# Recognition of a RelE/ParE family toxin by a nanobody

Target, a bacterial type II toxin-antitoxin system toxin of the RelE/ParE family: MNGIVRRRASARRDLVMNARYFAREAGFTVANRFLDAVETTLDQLARQPGLGTRYELESDVVGELRVFPVTRFRKHLIFYRSIDGGIELVRVLHGAREIHPLLAKEFGIDDTVPDADE

Starting nanobody: QVQLVESGGGLVQPGGSLRLSCAASGSLASILYMGWYRQAPGKQRELVAHISRDGSTKYADSVKGRFTISRDNAKNTVYLQMNSLKPEDTAVYYCNEPPPIGFRGGATYIDDDDSWGQGTQVTVSS

Here is the predicted structure of the unmutated complex.
Amino acid sequence: MNGIVRRRASARRDLVMNARYFAREAGFTVANRFLDAVETTLDQLARQPGLGTRYELESDVVGELRVFPVTRFRKHLIFYRSIDGGIELVRVLHGAREIHPLLAKEFGIDDTVPDADE
Amino acid sequence: QVQLVESGGGLVQPGGSLRLSCAASGSLASILYMGWYRQAPGKQRELVAHISRDGSTKYADSVKGRFTISRDNAKNTVYLQMNSLKPEDTAVYYCNEPPPIGFRGGATYIDDDDSWGQGTQVTVSS
């Protein structure tokens, strides 16, 4: 049983942009290796959705968001959620980016609101 | 983000030919990979043919030797020439920027429907 990977449009755009970056900076061979590594990693996560580390946003609406690095390209992080029979691929982001705001925008969350009780 | 519009489908007899077009709204030169996909009723969308900016191509085994993908950067268009058409080629055909992921027989990959254009129908019927 190999599982399901449901890809959000935003994740597909991330993969295009990451591949474009690698092709420009290092050539098509590296871009292809990156995409192969993503497929290897996603196939593993679809079989074992619990492998990634929980990533917390300030909202219960998101559910159980997890993060796992792309094999051999470990600065690129896969953000995903478990679904029935596999995973939903939410984003594929370089770890040097401002991850929290990008994920908050993805889910429509304002994570900048201060806690008024303090 | 480049928008892509498919055209050129139609009804043909077995053994016939069609040429599909994928027109890009922006510069095709900025697109590294372009793929033609198809979806038959009740089936998952599958990759048919793929072309990179450097001109290299890849084809599904089921269409190899019969289909040819090409790109014309001056017209911002990618073509799929389909020869020797068979009833099993009947499907809605879509073009999209890959990720060319899902070829290795691992997980089943499902994209959000709003990531795809309307496609162009190809019907091969006697």

The site combines a helical face of the toxin with a strand near its N terminus. The nanobody's CDR1 and CDR2 gather around target F28. Its long CDR3 crosses target L15 and L35, passes the acidic E39 and D43, and pairs backbone to backbone with target G3, V5 and R7.

Every structure and binding outcome here is a prediction from modeled complexes, not a measurement. Numbering is sequential along each chain, with no antibody scheme. Each mutant is made from and compared with the template, the best design so far.

## P98S, G106S and D112G

If the binder takes on these CDR3 replacements, its engagement with the target will likely be enhanced. Binder S106 packs against target D43, while the backbone hydrogen bond to target N2 passes from binder position 106 to G105. G112 keeps the aspartate's backbone pairing with target R7, and position 98 has no steady contact before or after. Other contacts come and go, and no replacement can be credited alone. This mutant becomes the template.

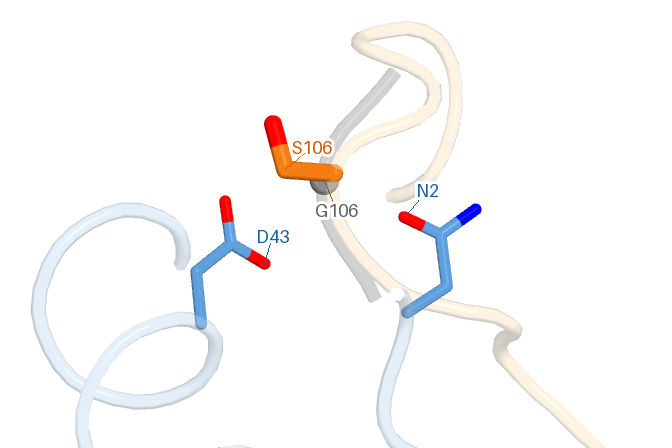
G106S beside target N2 and D43, with the old side chain gray, the new one orange and target residues blue. In every panel, a dashed line is a polar contact in that particular model; the text goes by what most predictions agree on, which may be fewer bonds.

## P99G and Y109F

Owing to P99G and Y109F, the complex is predicted to weaken. Binder P99 rests on target L15, V16 and L35, whereas glycine only grazes R7 and V16. F109 retains the tyrosine's packing on target V5, R7 and L42 but lacks the hydroxyl that bonds to D43. Either loss could matter, and the template stands.

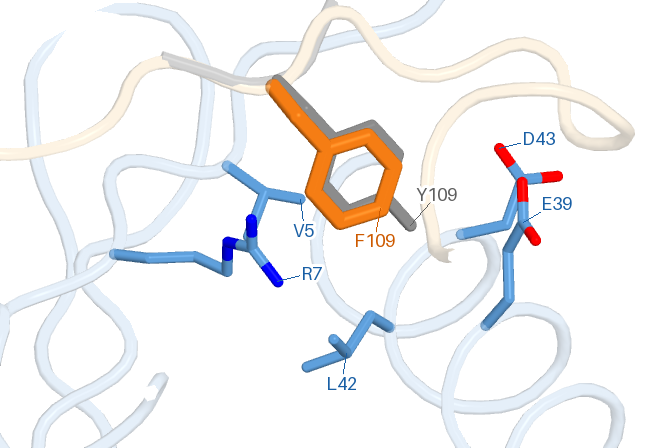
Y109F among target V5, R7, E39, L42 and D43.

## G105E and D114E

Within the binder's CDR3, the G105E and D114E changes increase its predicted affinity. E105 keeps the backbone hydrogen bond to target N2, and E114, like the aspartate, only brushes target A9. The contacts do not explain the gain. Both replacements enter the template.

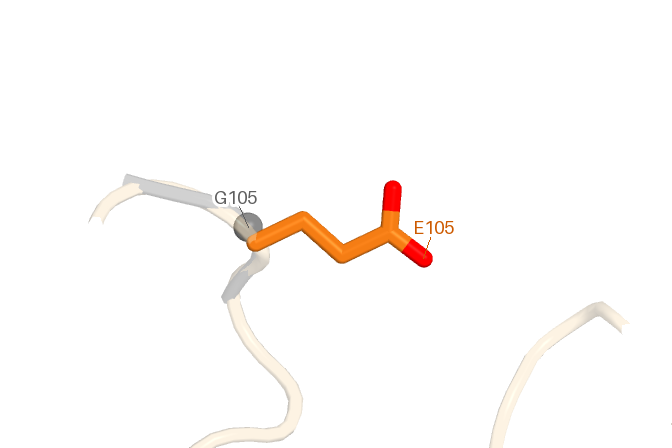
G105E, with no target residue near enough to be drawn.

## P99W and Y109W

The P99W, Y109W mutant marks a large predicted regression from the template. No reliable pose emerges. In the template, binder P99 fits against target L15 and L35, and Y109 bridges the target's strand and helix. Bulky indoles may overfill these places.

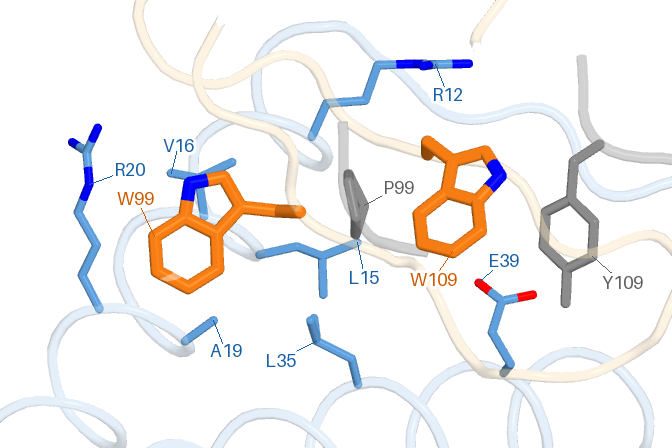
P99W and Y109W, with target residues including L15, V16, L35 and E39.

## S106Q and D111L

S106Q and D111L leave the nanobody a much weaker predicted binder. Its placement becomes uncertain. Binder D111 forms salt bridges with target R7 and R12, which leucine cannot do, and glutamine may be too long to reproduce the hydrogen bond from binder S106 to target D43.

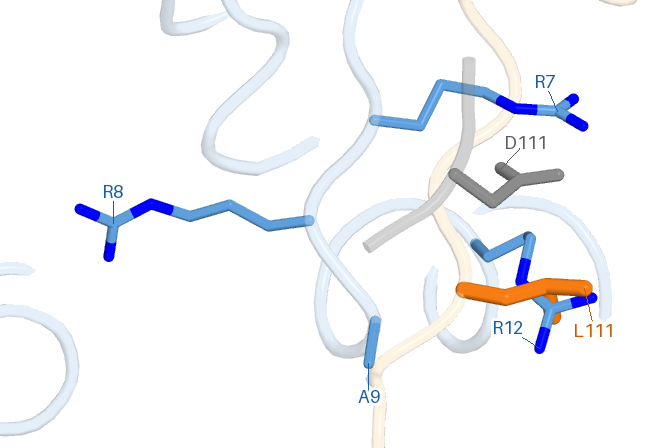
D111L laid onto the template's pose, near target R7, R8, A9 and R12.

## R104N, E105V and T108V

Versus the template, the R104N, E105V, T108V mutant is probably by far the weaker binder. Binder R104 forms salt bridges with target D36, E39 and D43 and a hydrogen bond with T40. The short, neutral asparagine manages only a backbone bond to E39. V105 loses the bond to target N2, while V108 preserves the strand pairing. The lost charge pairing is a plausible cause, though it is not isolated.

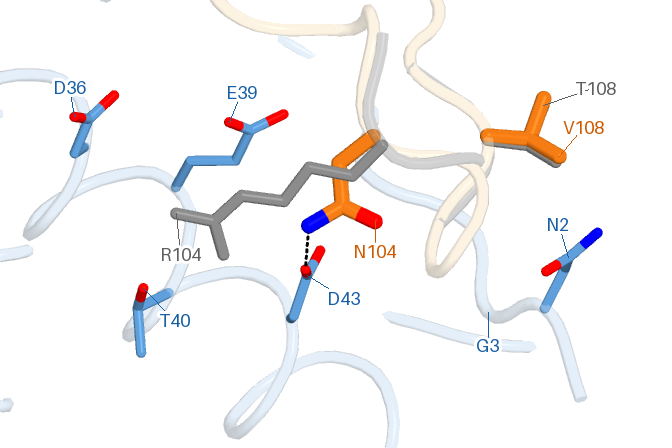
R104N and T108V, with target N2, G3, D36, E39, T40 and D43.

## S98P and Y109W

If the binder takes on S98P and Y109W, its engagement will likely be severely impaired. Position 98 reverts to proline and remains at the fringe of the interface. W109 packs on target V5, R7, E39 and L42 but makes no hydrogen bond to D43, and binder D111 loses its salt bridge to target R12. Aromatic packing alone seems not to replace the tyrosine.

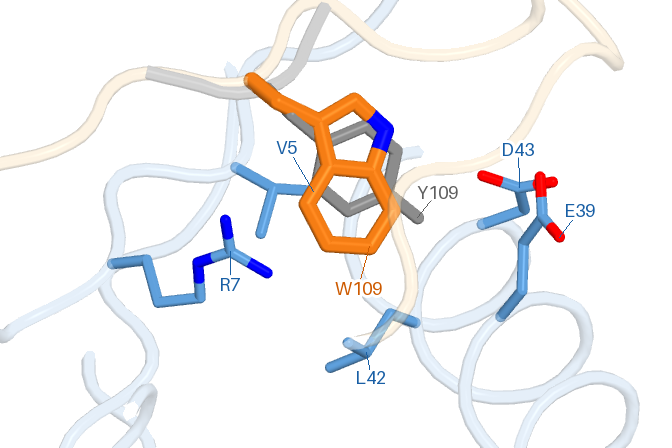
Y109W among target V5, R7, E39, L42 and D43.

## S30W and T108N

Owing to S30W and T108N, the modeled complex weakens sharply. In CDR1, W30 skims target R20 just as serine does, and binder N108 still pairs with target G3 and V5. The contacts leave the decline unexplained.

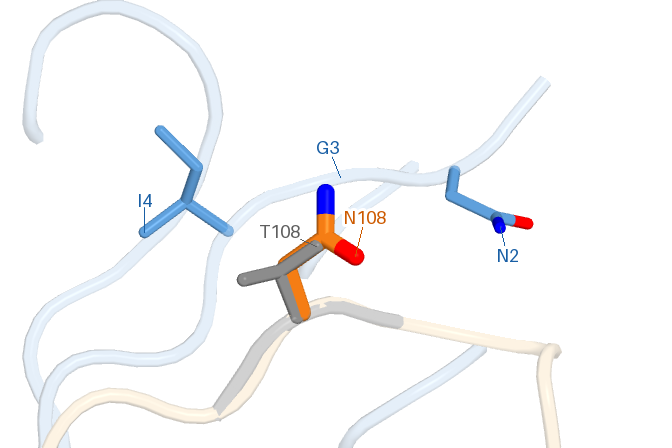
T108N alongside target N2, G3 and I4.

## S106N and Y109F

Within the binder, the S106N and Y109F changes greatly decrease its predicted affinity. Both original hydroxyls hydrogen-bond to target D43. N106 merely packs on that residue, bonding through backbone to target N2, and F109 supplies packing alone. The result suggests that this carboxylate needs well-placed donors.

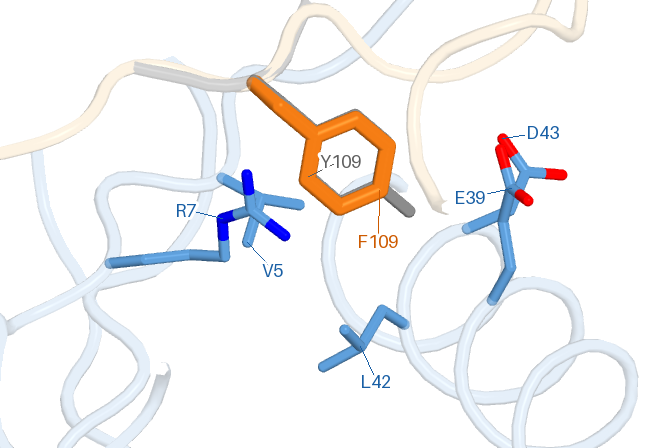
Y109F with target D43 and neighboring V5, R7, E39 and L42.

## R53G and I110L

The R53G, I110L mutant marks a predicted improvement on the template. In CDR2, glycine gives up most of the arginine's contact with target F28. In CDR3, L110 retains the packing on target I4 and the pairing with V5 and R7. Binder Y33 and P99 gain contact with target V16, although P99 leaves L35 and binder E97 loses its salt bridge to target R20. A small resettling on the helix may be responsible. This mutant becomes the template.

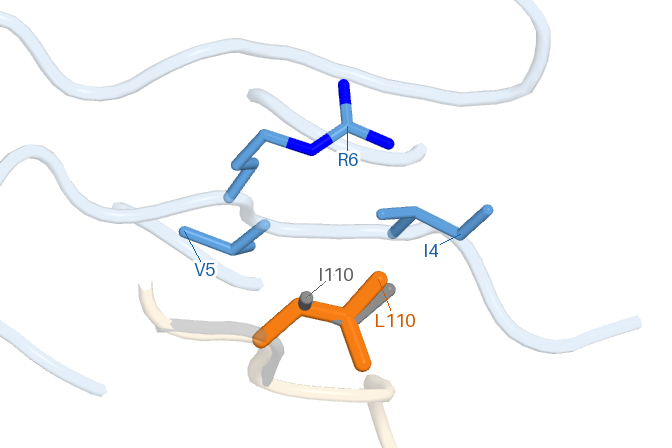
I110L against target I4, V5 and R6.

## Y33V, G53L and E97Y

Y33V, G53L and E97Y leave the nanobody a far weaker predicted binder. The model finds no convincing pose. Binder Y33 in CDR1 covers target V16, A19 and L35, a span probably beyond valine. L53 adds bulk near target F28, and Y97 adds a ring where glutamate meets target V16, so crowding may also contribute.

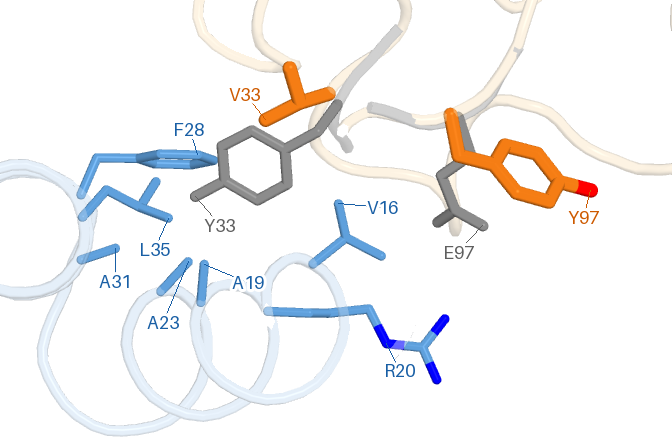
Y33V and E97Y laid onto the template's pose, near target V16, A19, R20, F28 and L35.

## L32F and Y33D

Versus the template, the L32F, Y33D mutant is probably much the weaker binder. It has no dependable pose. Aspartate would put a charge on the nonpolar patch covered by binder Y33, and phenylalanine may fit poorly where binder L32 lies against target R20 and F28.

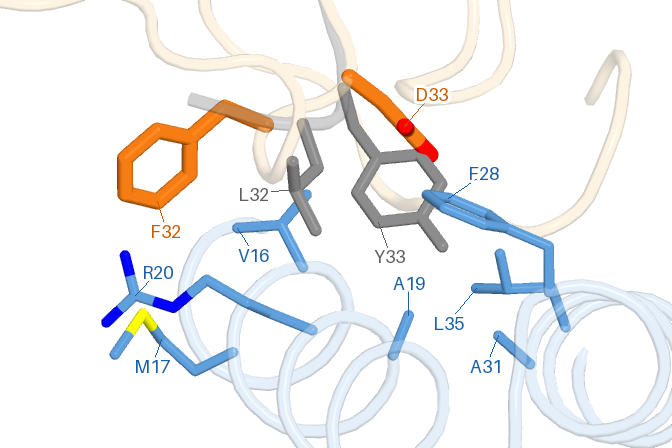
L32F and Y33D laid onto the template's pose, near target V16, A19, R20, F28 and L35.

## L32R, S98D and S106T

If the binder takes on L32R, S98D and S106T, its engagement will likely be greatly impaired. The complex cannot be modeled with confidence. Binder R32 would bring positive charge beside target R20, and D98 a carboxylate near target R12 and V16. T106 keeps a hydroxyl, but its methyl could hinder the approach to target D43. These effects cannot be separated.

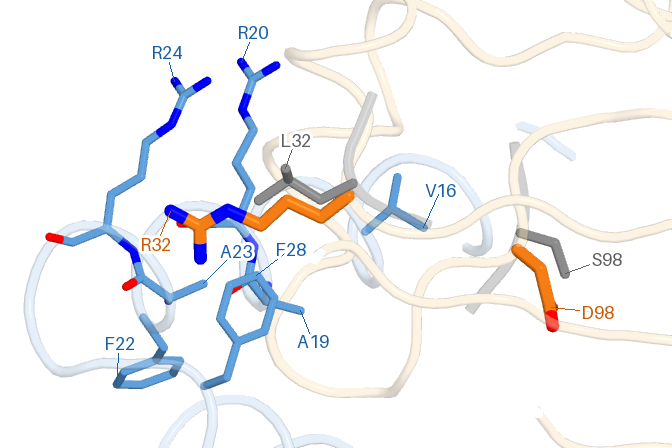
L32R and S98D laid onto the template's pose, near target V16, R20, A23, R24 and F28.

## Y33K and G102S

Owing to Y33K and G102S, the predicted complex weakens markedly. Binder K33 retains contact with target L35 and forms a salt bridge with D36, but abandons V16 and A19. S102 keeps the backbone bond to target E39. The pose shifts, and binder P99 loses target R12 and V16. The new ion pair apparently fails to repay the lost packing.

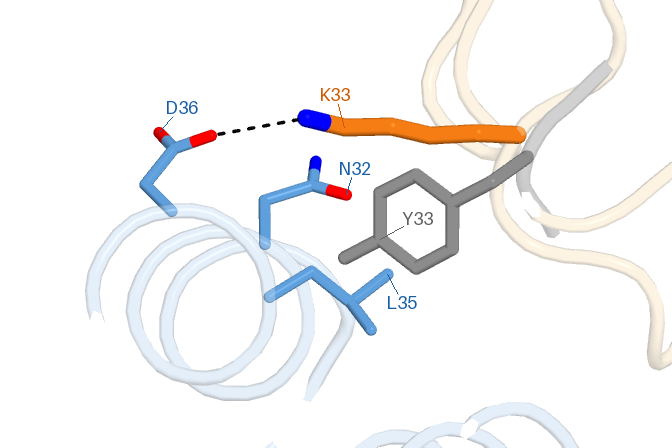
Y33K near target N32, L35 and D36, with the old binder laid onto the new pose.

## E97L and P99W

Within the binder, the E97L and P99W changes steeply decrease its predicted affinity. No trustworthy pose results. Leucine might seem suited to target V16, which binder E97 touches, but tryptophan must also fit where binder P99 nestles against target R12, L15 and V16. Together with the earlier glycine and tryptophan mutants, this suggests a place shaped for proline.

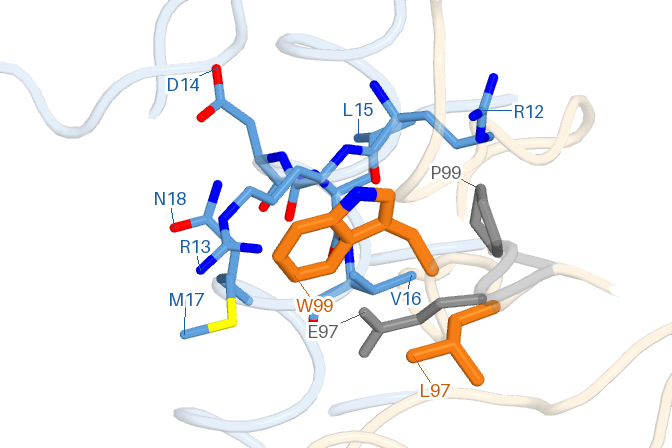
E97L and P99W laid onto the template's pose, near target R12, L15 and V16.

## The resulting design

The best design carries R53G, P98S, G105E, G106S, I110L, D112G and D114E. It is predicted to bind far better than the starting nanobody, with a confidently modeled interface.

Final sequence: QVQLVESGGGLVQPGGSLRLSCAASGSLASILYMGWYRQAPGKQRELVAHISGDGSTKYADSVKGRFTISRDNAKNTVYLQMNSLKPEDTAVYYCNESPPIGFRESATYLDGDESWGQGTQVTVSS

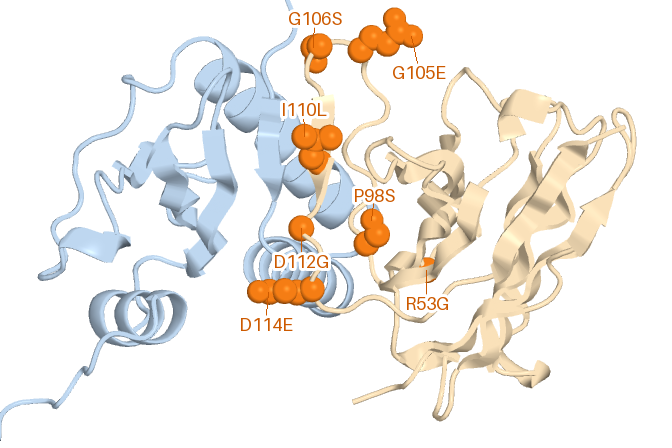
The final complex, with the target pale blue, the binder pale orange and side chains that differ from the start as orange spheres.

## What the target wants from a binder

Because the replacements come in groups, preferences at single positions remain inferences. On the helical face, the predictions favor close-fitting nonpolar surfaces: binder L32 at target F28, aromatic Y33 across V16, A19 and L35, and compact P99 at L15 and V16.

At the charged patches, they favor complementary side chains: binder R104 for target D36, E39 and D43, the hydroxyls of S106 and Y109 for D43, and acidic D111 for R7 and R12. Binder T108, L110 and G112 supply backbone pairing to the target's strand, although pairing alone does not ensure a good prediction.

The predictions disfavor charge at binder positions 32 and 33, tryptophan at 99 or 109, larger residues at 106, and loss of the charges at 104 and 111 or the hydroxyl at 109. The predicted gains come from changes around these anchors that leave the main packing and charge partners in place.